Side-chain replacements in a minibinder for a putative Se/S carrier protein

Our target is the putative Se/S carrier protein-like domain-containing protein from Eubacteriales.

Here is its sequence: MSYILTFANTHAAIFAEKALLQAGYQVGVMPLPSGIKAGCGIALRVADHIGAKALLEENNIMVAAVYQALTNSQDTVYREVE

And here is the starting design, an 80-residue minibinder: MKEEAREYGLSEEVFDLLIDFSERFFRNYFEDPELAGITPEEMFEFFENIIRDFLEDYPEEAVEIILQAGREILDELARQ

Predicted structure:
């Protein structure tokens, strides 16, 4: 199971990826999936969205939204997490 | 490339940040099965848009330096 972090702009996304890697997270950089709206076209895929978001907040990096990746037999569908 | 980048306003820190990002970006592309449906050409276009957005206040020459480095990284990883 994995989660997608979105950002308001490219600067936030690139600095977020660096911060997460420095803290020891496994982070995947990916294009923003179809059907997700955000301020920039970069999304970050992480397994632990709660820890990642807390870490980014400590570094003054705002996550715009978090989505859960839901995989069925044919597709991956994304649902926003509150 | 780093000395030339400084002539167009790319500090050593920004240059290193973007080169490191570029290496991780394309390595992840080839390693992540979720990205298998994206062609290398499409992935490079996505990379270019990211770099142009990040360097929006820089001269075109600064962008071209990073894009050339990214092309070389993509081509090298594709040969593995």
């Amino acid at each position: 199971m994995s989660y997608i972090l979105t950002f308001a702009n490219t600067h936030a996304a690139i600095f977020a990826e660096k911060a997460l890697l420095q803290a020891g997270y496994q982070v995947g950089v990916m294009p923003l999936p179809s059907g997700i709206k955000a301020g920039c076209g970069i999304a970050l895929r992480v397994a632990d969205h709660i820890g990642a978001k807390a870490l980014l907040e400590e570094n003054n990096i705002m996550v715009a939204a978090v989505y859960q990746a839901l995989t069925n037999s044919q597709d991956t569908v994304y649902r926003e997490v509150e | 490339m780093k000395e030339e980048a400084r002539e167009y306003g790319l500090s050593e820190e920004v240059f290193d940040l973007l080169i490191d990002f570029s290496e991780r970006f394309f390595r992840n592309y080839f390693e992540d099965p979720e990205l298998a449906g994206i062609t290398p050409e499409e992935m490079f276009e996505f990379f270019e848009n990211i770099i142009r957005d990040f360097l929006e206040d820089y001269p075109e020459e600064a962008v071209e330096i990073i894009l050339q480095a990214g092309r070389e990284i993509l081509d090298e990883l594709a040969r593995q």

Every structure and binding outcome we discuss is computed, not measured.

We begin with p.Asp53Tyr in the binder's third helix, where the aspartate rests against target Thr10 and hydrogen-bonds to it. The replacement is predicted to impair binding, so the starting design remains the running best. Tyrosine only grazes target Thr10 and His11, probably because it is too bulky to make the same close hydrogen bond.

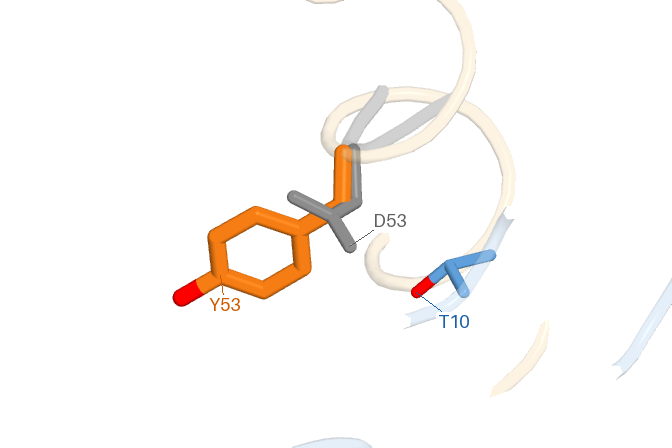
Here is p.Asp53Tyr beside target Thr10, with the old side chain gray, the new one orange and target residues blue. In every panel, a dashed line is a polar contact in that particular model; the text follows the consensus of the predictions, so the two can differ.

Next is p.Met43Tyr in the same helix, where methionine lies against target Pro31. Predicted affinity rises, and this mutant becomes the running best. Tyrosine keeps the contact, while binder Phe25 gains contacts with target Met30 and Pro31. Aromatic rings pair well with proline, and this one may help its neighbor settle onto that strand.

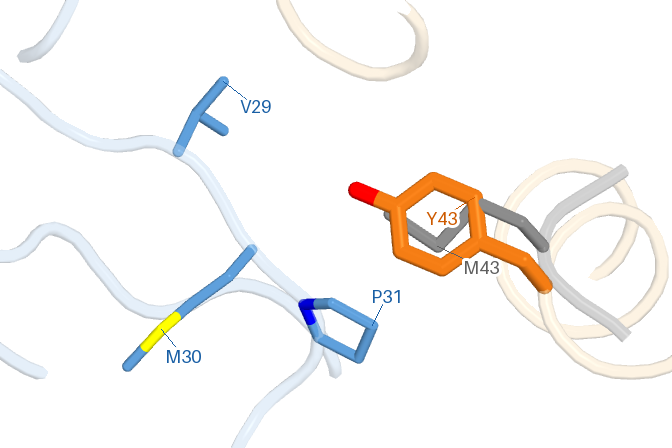
We see p.Met43Tyr with target Val29, Met30 and Pro31.

Now we combine p.Asn28Gln, p.Glu34Leu and p.Ile65Val. Binder Asn28, in the second helix, hydrogen-bonds to the backbone of target Val29; Glu34, in a loop, forms a salt bridge with target Arg45; and Ile65, in the fourth helix, has no steady contact. The mutant ranks worse and is dropped. Glutamine keeps the hydrogen bond, leucine touches Arg45 without pairing charges, and valine stays uninvolved. Binder Phe25 and Tyr43 both lose target Pro31, and Phe25 loses Met30 too, which may contribute.

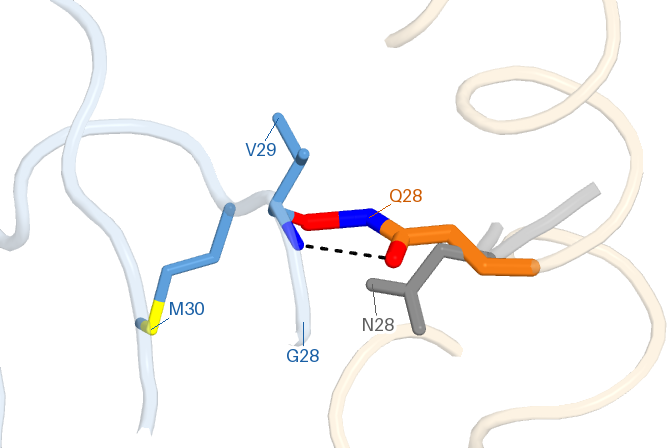
This is p.Asn28Gln beside target Gly28, Val29 and Met30.

With p.Arg24Asn, we replace a second-helix arginine that lies along target Glu17 and Leu21, forming a salt bridge with the glutamate. Predicted affinity falls, so arginine stays. Asparagine hydrogen-bonds to Glu17 but seems to lack the charge and reach this spot favors. Binder Phe46 gains target Gly41, while binder Phe25 loses target Met30 and Pro31.

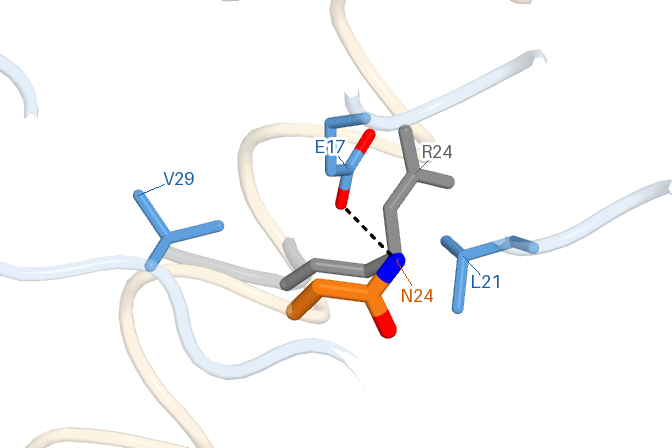
Target Glu17, Leu21 and Val29 accompany p.Arg24Asn.

Consider p.Asn28Ser with p.Phe46Met. The asparagine bonds to the backbone of target Val29, and the phenylalanine, in the third helix, touches target Pro31. The pair is predicted to strengthen binding, and both carry forward. Each new residue keeps its predecessor's contact, and binder Leu35 now reaches Pro31 too. Slimmer side chains may let the binder's loop settle closer, though we cannot credit either alone.

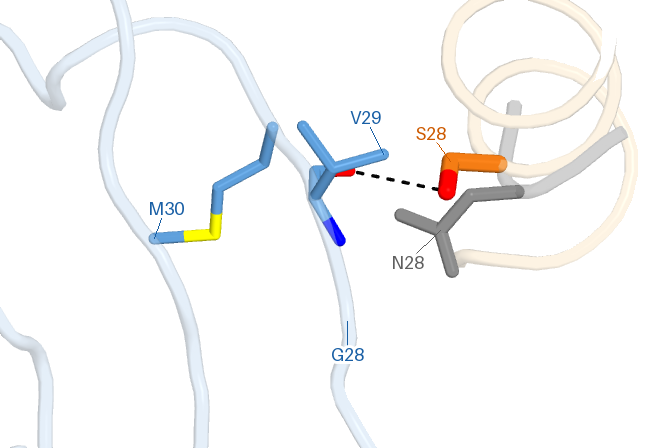
Here p.Asn28Ser appears with target Gly28, Val29 and Met30.

In p.Tyr43Ser, we replace the binder ring resting on target Pro31. Predicted affinity falls sharply, and we keep tyrosine. Serine makes no steady contact, and hydrogen bonds from binder Glu34 to target Thr76 and from the binder's Phe54 backbone to target Thr10 disappear. Reaching the proline apparently helps steady the wider interface.

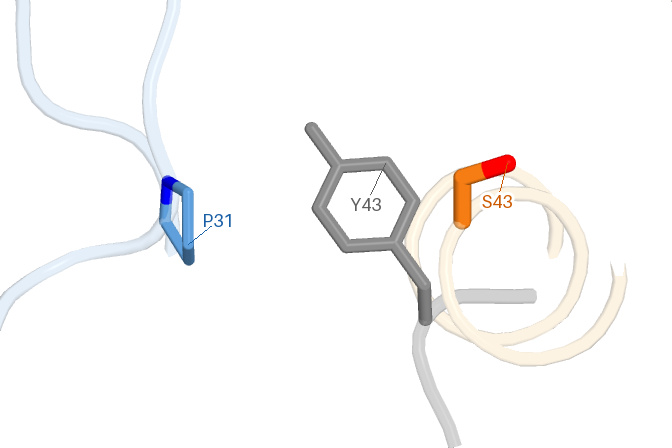
This view shows p.Tyr43Ser and target Pro31.

We turn to p.Glu34Leu alone. In the running best, this loop glutamate hydrogen-bonds to target Thr76. Predicted binding is essentially unchanged, and the replacement is not kept. Leucine leans on target Arg45 and Thr76, and binder Leu35 gains target Met30, but binder Phe54 loses its backbone bond to target Thr10. Added packing may roughly offset the lost hydrogen bonds.

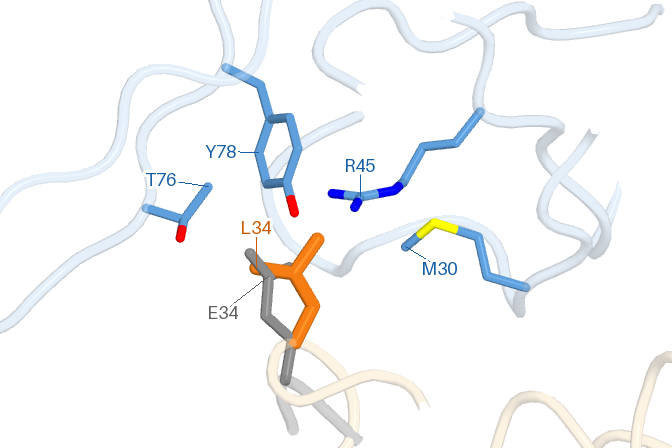
We see p.Glu34Leu among target Met30, Arg45, Thr76 and Tyr78.

The next mutant pairs p.Phe25Met with p.Phe54Asn. Binder Phe25, in the second helix, touches target Pro31. Binder Phe54, in the third, nestles among target Thr10, His11, Ile14 and Phe15, with backbone hydrogen bonds to the first two. The mutant ranks far worse and is discarded. It cannot be placed reliably on the target, plausibly because two separate patches lose their aromatic partners together.

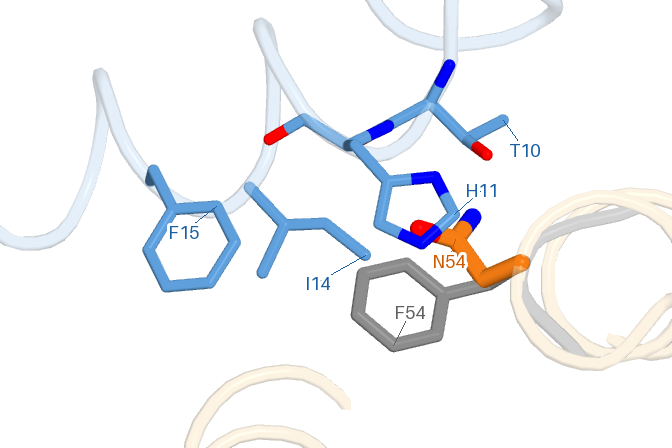
Laid onto the earlier design's pose, p.Phe54Asn appears with target Thr10, His11, Ile14 and Phe15.

We revisit p.Arg24Asn, now in a binder carrying Ser28 and Met46. The arginine still pairs with target Glu17 and touches target Leu21. Again the replacement is predicted to weaken binding and is left behind. Asparagine hydrogen-bonds to Glu17, and binder Phe54 loses its backbone bond to target Thr10. A short, neutral amide seems a poor substitute in either background.

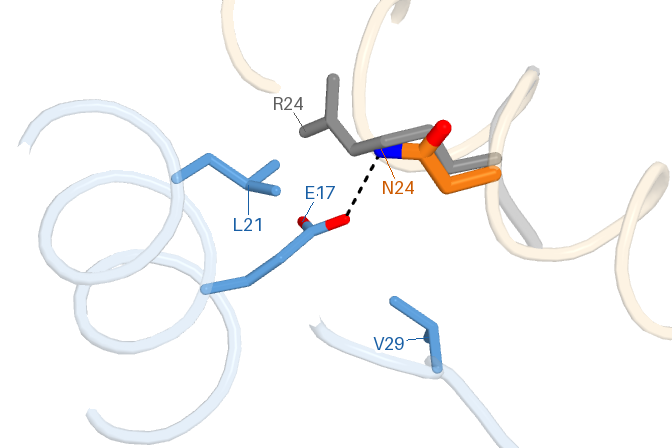
Here is p.Arg24Asn in this background, with target Glu17, Leu21 and Val29.

What about p.Phe54Leu, at the binder ring that meets target Thr10, His11, Ile14 and Phe15? It is predicted to impair binding severely, so phenylalanine stays. Leucine touches the first three but misses Phe15 and loses the backbone hydrogen bonds; binder Leu17 also parts from Phe15. Hydrophobicity alone appears insufficient, and the ring's size and flat shape probably matter.

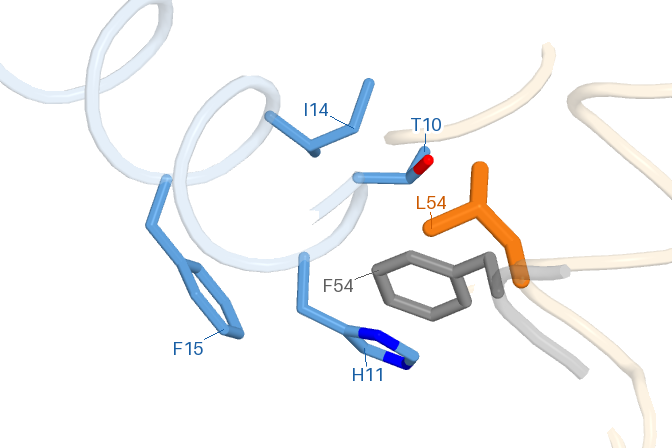
Target Thr10, His11, Ile14 and Phe15 are drawn around p.Phe54Leu.

Now take p.Asp20Ser, p.Phe25Trp and p.Ser28Val, all in the second helix. The aspartate has no steady contact, the phenylalanine touches target Pro31, and the old serine bonds to the backbone of target Val29. Together they are predicted to improve binding, giving a new running best. Tryptophan spans target Val29, Met30 and Pro31, valine merely brushes Val29, and binder Ser20 stays uninvolved. Binder Glu13 gains a salt bridge to target Lys18, while binder Asp32 loses one to target Arg45. The broader ring is a plausible explanation, but no mutant isolates it.

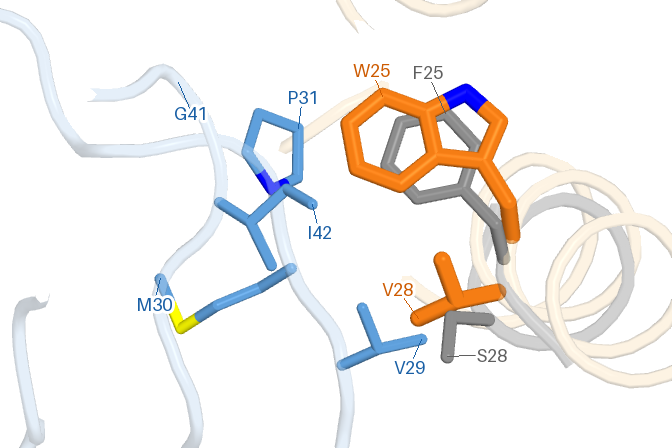
We see p.Phe25Trp and p.Ser28Val with target Val29, Met30, Pro31, Gly41 and Ile42.

Next come p.Leu17Lys, p.Glu34Leu and p.Tyr43Asn. Binder Leu17, in the second helix, contacts target Ile14, Phe15 and Lys18; the glutamate bonds to target Thr76; and the tyrosine covers target Pro31. Predicted affinity falls steeply, and none is kept. The new lysine retains Ile14 but puts a positive charge near Lys18, while the other two make only glancing contacts. Binder Glu13 loses its salt bridge as binder Asp32 regains its own. Repulsion and lost packing probably both contribute.

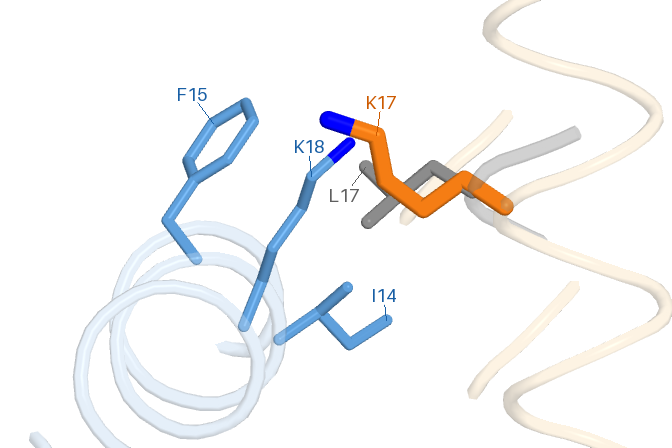
This is p.Leu17Lys beside target Ile14, Phe15 and Lys18.

With p.Glu13Arg, we reverse the charge of the second-helix residue paired with target Lys18. The mutant ranks about the same, and glutamate stays. Arginine gives up the salt bridge and only skims target Phe15, suggesting that this bridge adds little.

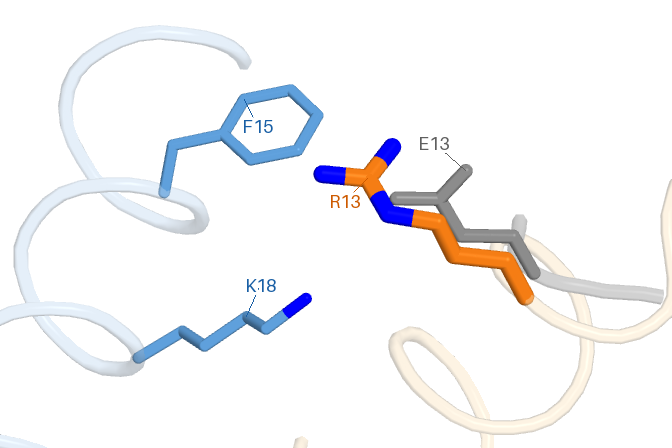
Here p.Glu13Arg appears with target Phe15 and Lys18.

We then pair p.Leu17Tyr with p.Asp53Ser. The leucine lies against target Ile14, Phe15 and Lys18, and the aspartate bonds to target Thr10. This mutant is predicted to weaken binding, so we set it aside. Serine preserves the Thr10 contacts. Tyrosine hydrogen-bonds to target Glu17 and the Ile14 backbone but loses Phe15. It may also crowd its neighbors, since binder Phe21 stops packing against Ile14, and binder Arg24 against Glu17.

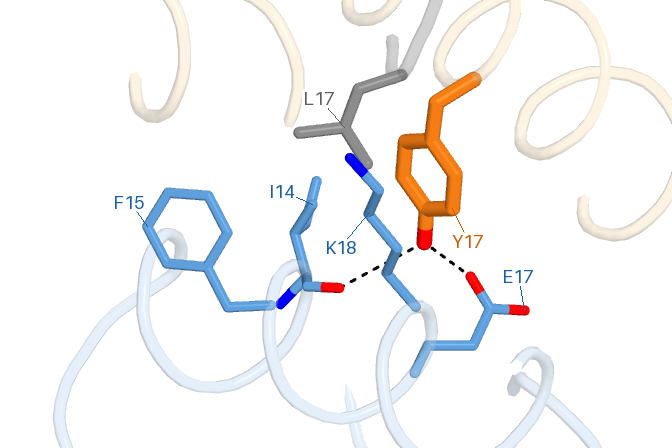
Target Ile14, Phe15, Glu17 and Lys18 accompany p.Leu17Tyr.

Another mutant carries p.Leu18Tyr and p.Phe54Tyr. The second-helix leucine hardly reaches target Ile14, while the phenylalanine contacts target His11, Ile14 and Phe15. It ranks far worse, and the running best stands. Binder Tyr18 settles against Ile14, but binder Tyr54 touches only target Thr10 and His11, without its backbone bond, and binder Asp53 loses its packing on Thr10. The added hydroxyl may push the ring off the hydrophobic patch, although Tyr18 could also displace it.

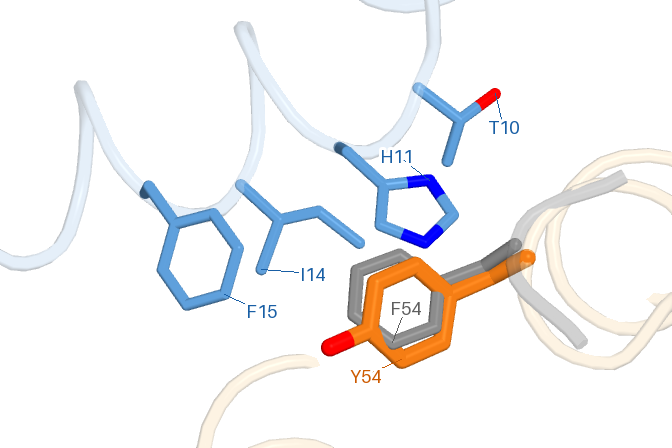
This view shows p.Phe54Tyr with target Thr10, His11, Ile14 and Phe15.

Now consider p.Glu13Phe and p.Phe21Asp, both in the second helix. The glutamate pairs with target Lys18, and binder Phe21 sits among target Ile14, Val29 and Ile42. Predicted affinity falls dramatically, and neither is kept. No reliable bound arrangement emerges. Since position 13 tolerated arginine, the likelier cause is placing a charge among those hydrophobic side chains.

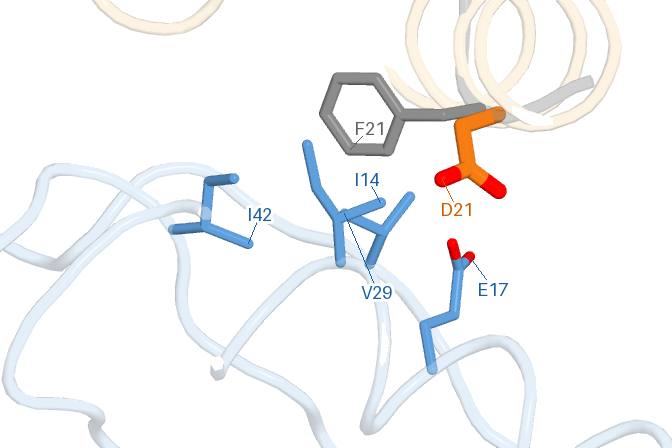
On the earlier design's pose, we see p.Phe21Asp with target Ile14, Glu17, Val29 and Ile42.

With p.Val28Asn and p.Tyr43Met, we restore two starting residues, replacing a valine that brushes target Val29 and a tyrosine on target Pro31. Predicted affinity hardly moves, so the running best is unchanged. Asparagine recovers the Val29 backbone bond, methionine holds Pro31, and binder Asp32 pairs with target Arg45 again. Methionine may suffice now that binder Trp25 is present, or the two replacements may offset each other.

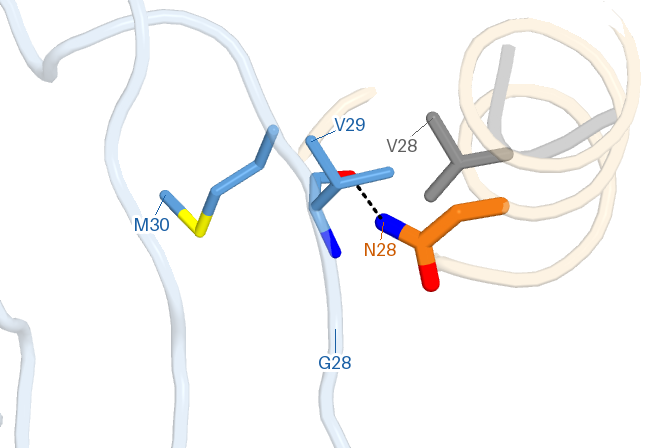
Here is p.Val28Asn beside target Gly28, Val29 and Met30.

In the third helix, we combine p.Ile50Lys and p.Phe54Gln. The isoleucine touches target Thr10 and Ile42, and the phenylalanine meets target His11, Ile14 and Phe15. The pair is predicted to weaken binding greatly and is dropped. The binder's placement becomes uncertain, presumably because polar side chains suit this largely hydrophobic surface poorly.

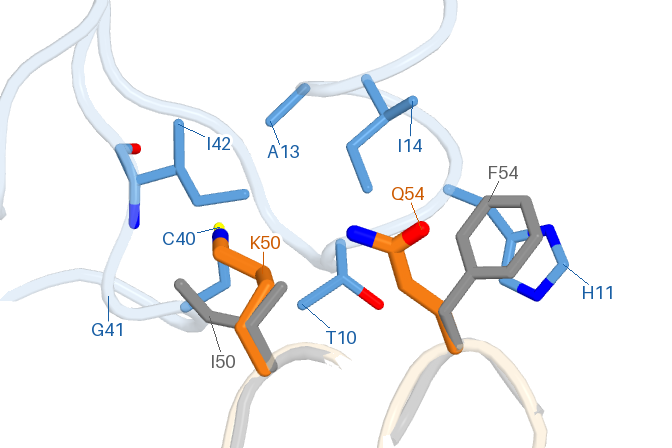
Overlaid on the earlier design's pose, p.Phe54Gln and p.Ile50Lys appear with target residues including Thr10, His11, Ile14 and Ile42.

Take p.Asp53Ala with p.Phe54Lys. The aspartate hydrogen-bonds to target Thr10, and the ring beside it lies against target His11, Ile14 and Phe15. This mutant ranks far worse and is not kept. It has no dependable docked position, so we can only infer that losing the hydrogen bond and exchanging a ring for a charge undermine this end of the interface.

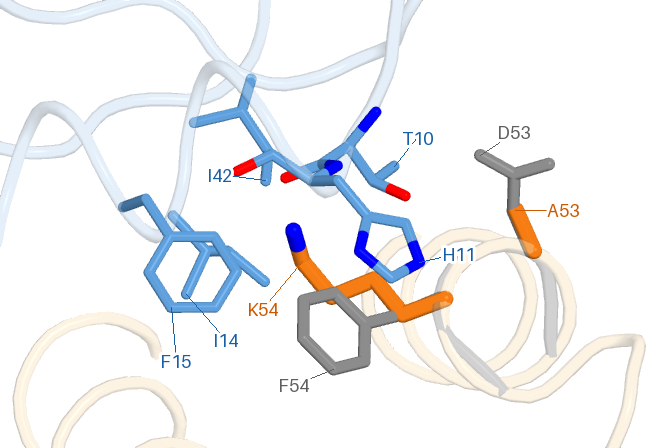
Using the earlier design's pose, we see p.Phe54Lys and p.Asp53Ala with target Thr10, His11, Ile14, Phe15 and Ile42.

The overall best therefore carries p.Asp20Ser, p.Phe25Trp, p.Asn28Val, p.Met43Tyr and p.Phe46Met. It ranks far better than the start, and its interface is predicted with confidence.

Here is its sequence: MKEEAREYGLSEEVFDLLISFSERWFRVYFEDPELAGITPEEYFEMFENIIRDFLEDYPEEAVEIILQAGREILDELARQ

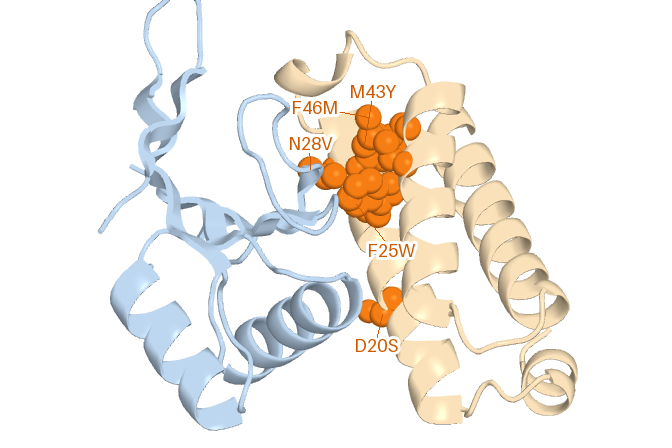
The whole final complex has the target pale blue and the binder pale orange, with side chains that differ from the start as orange spheres.

So what does this target want? The predictions favor hydrophobic cover over two neighboring patches. Around target Ile14 and Phe15, the clearest preference is for binder Phe54: every mutant that changes it ranks far worse, even with leucine alone. Binder Leu17, Phe21 and Ile50 extend that cover, though we only see them replaced in combinations. Around target Pro31, the predictions favor a broad ring such as binder Trp25 and a side chain at position 43 long enough to reach the proline, tyrosine or possibly methionine, with binder Leu35 and Met46 alongside.

Among polar contacts, they favor binder Arg24 against target Glu17 and a small hydrogen-bonding residue at position 53 for target Thr10. Binder positions 13, 28 and 34 appear more forgiving. They argue against shortening binder residues 24 or 43 to small polar side chains, adding bulk at 53, and putting charged or polar groups at 17, 21, 50 or 54.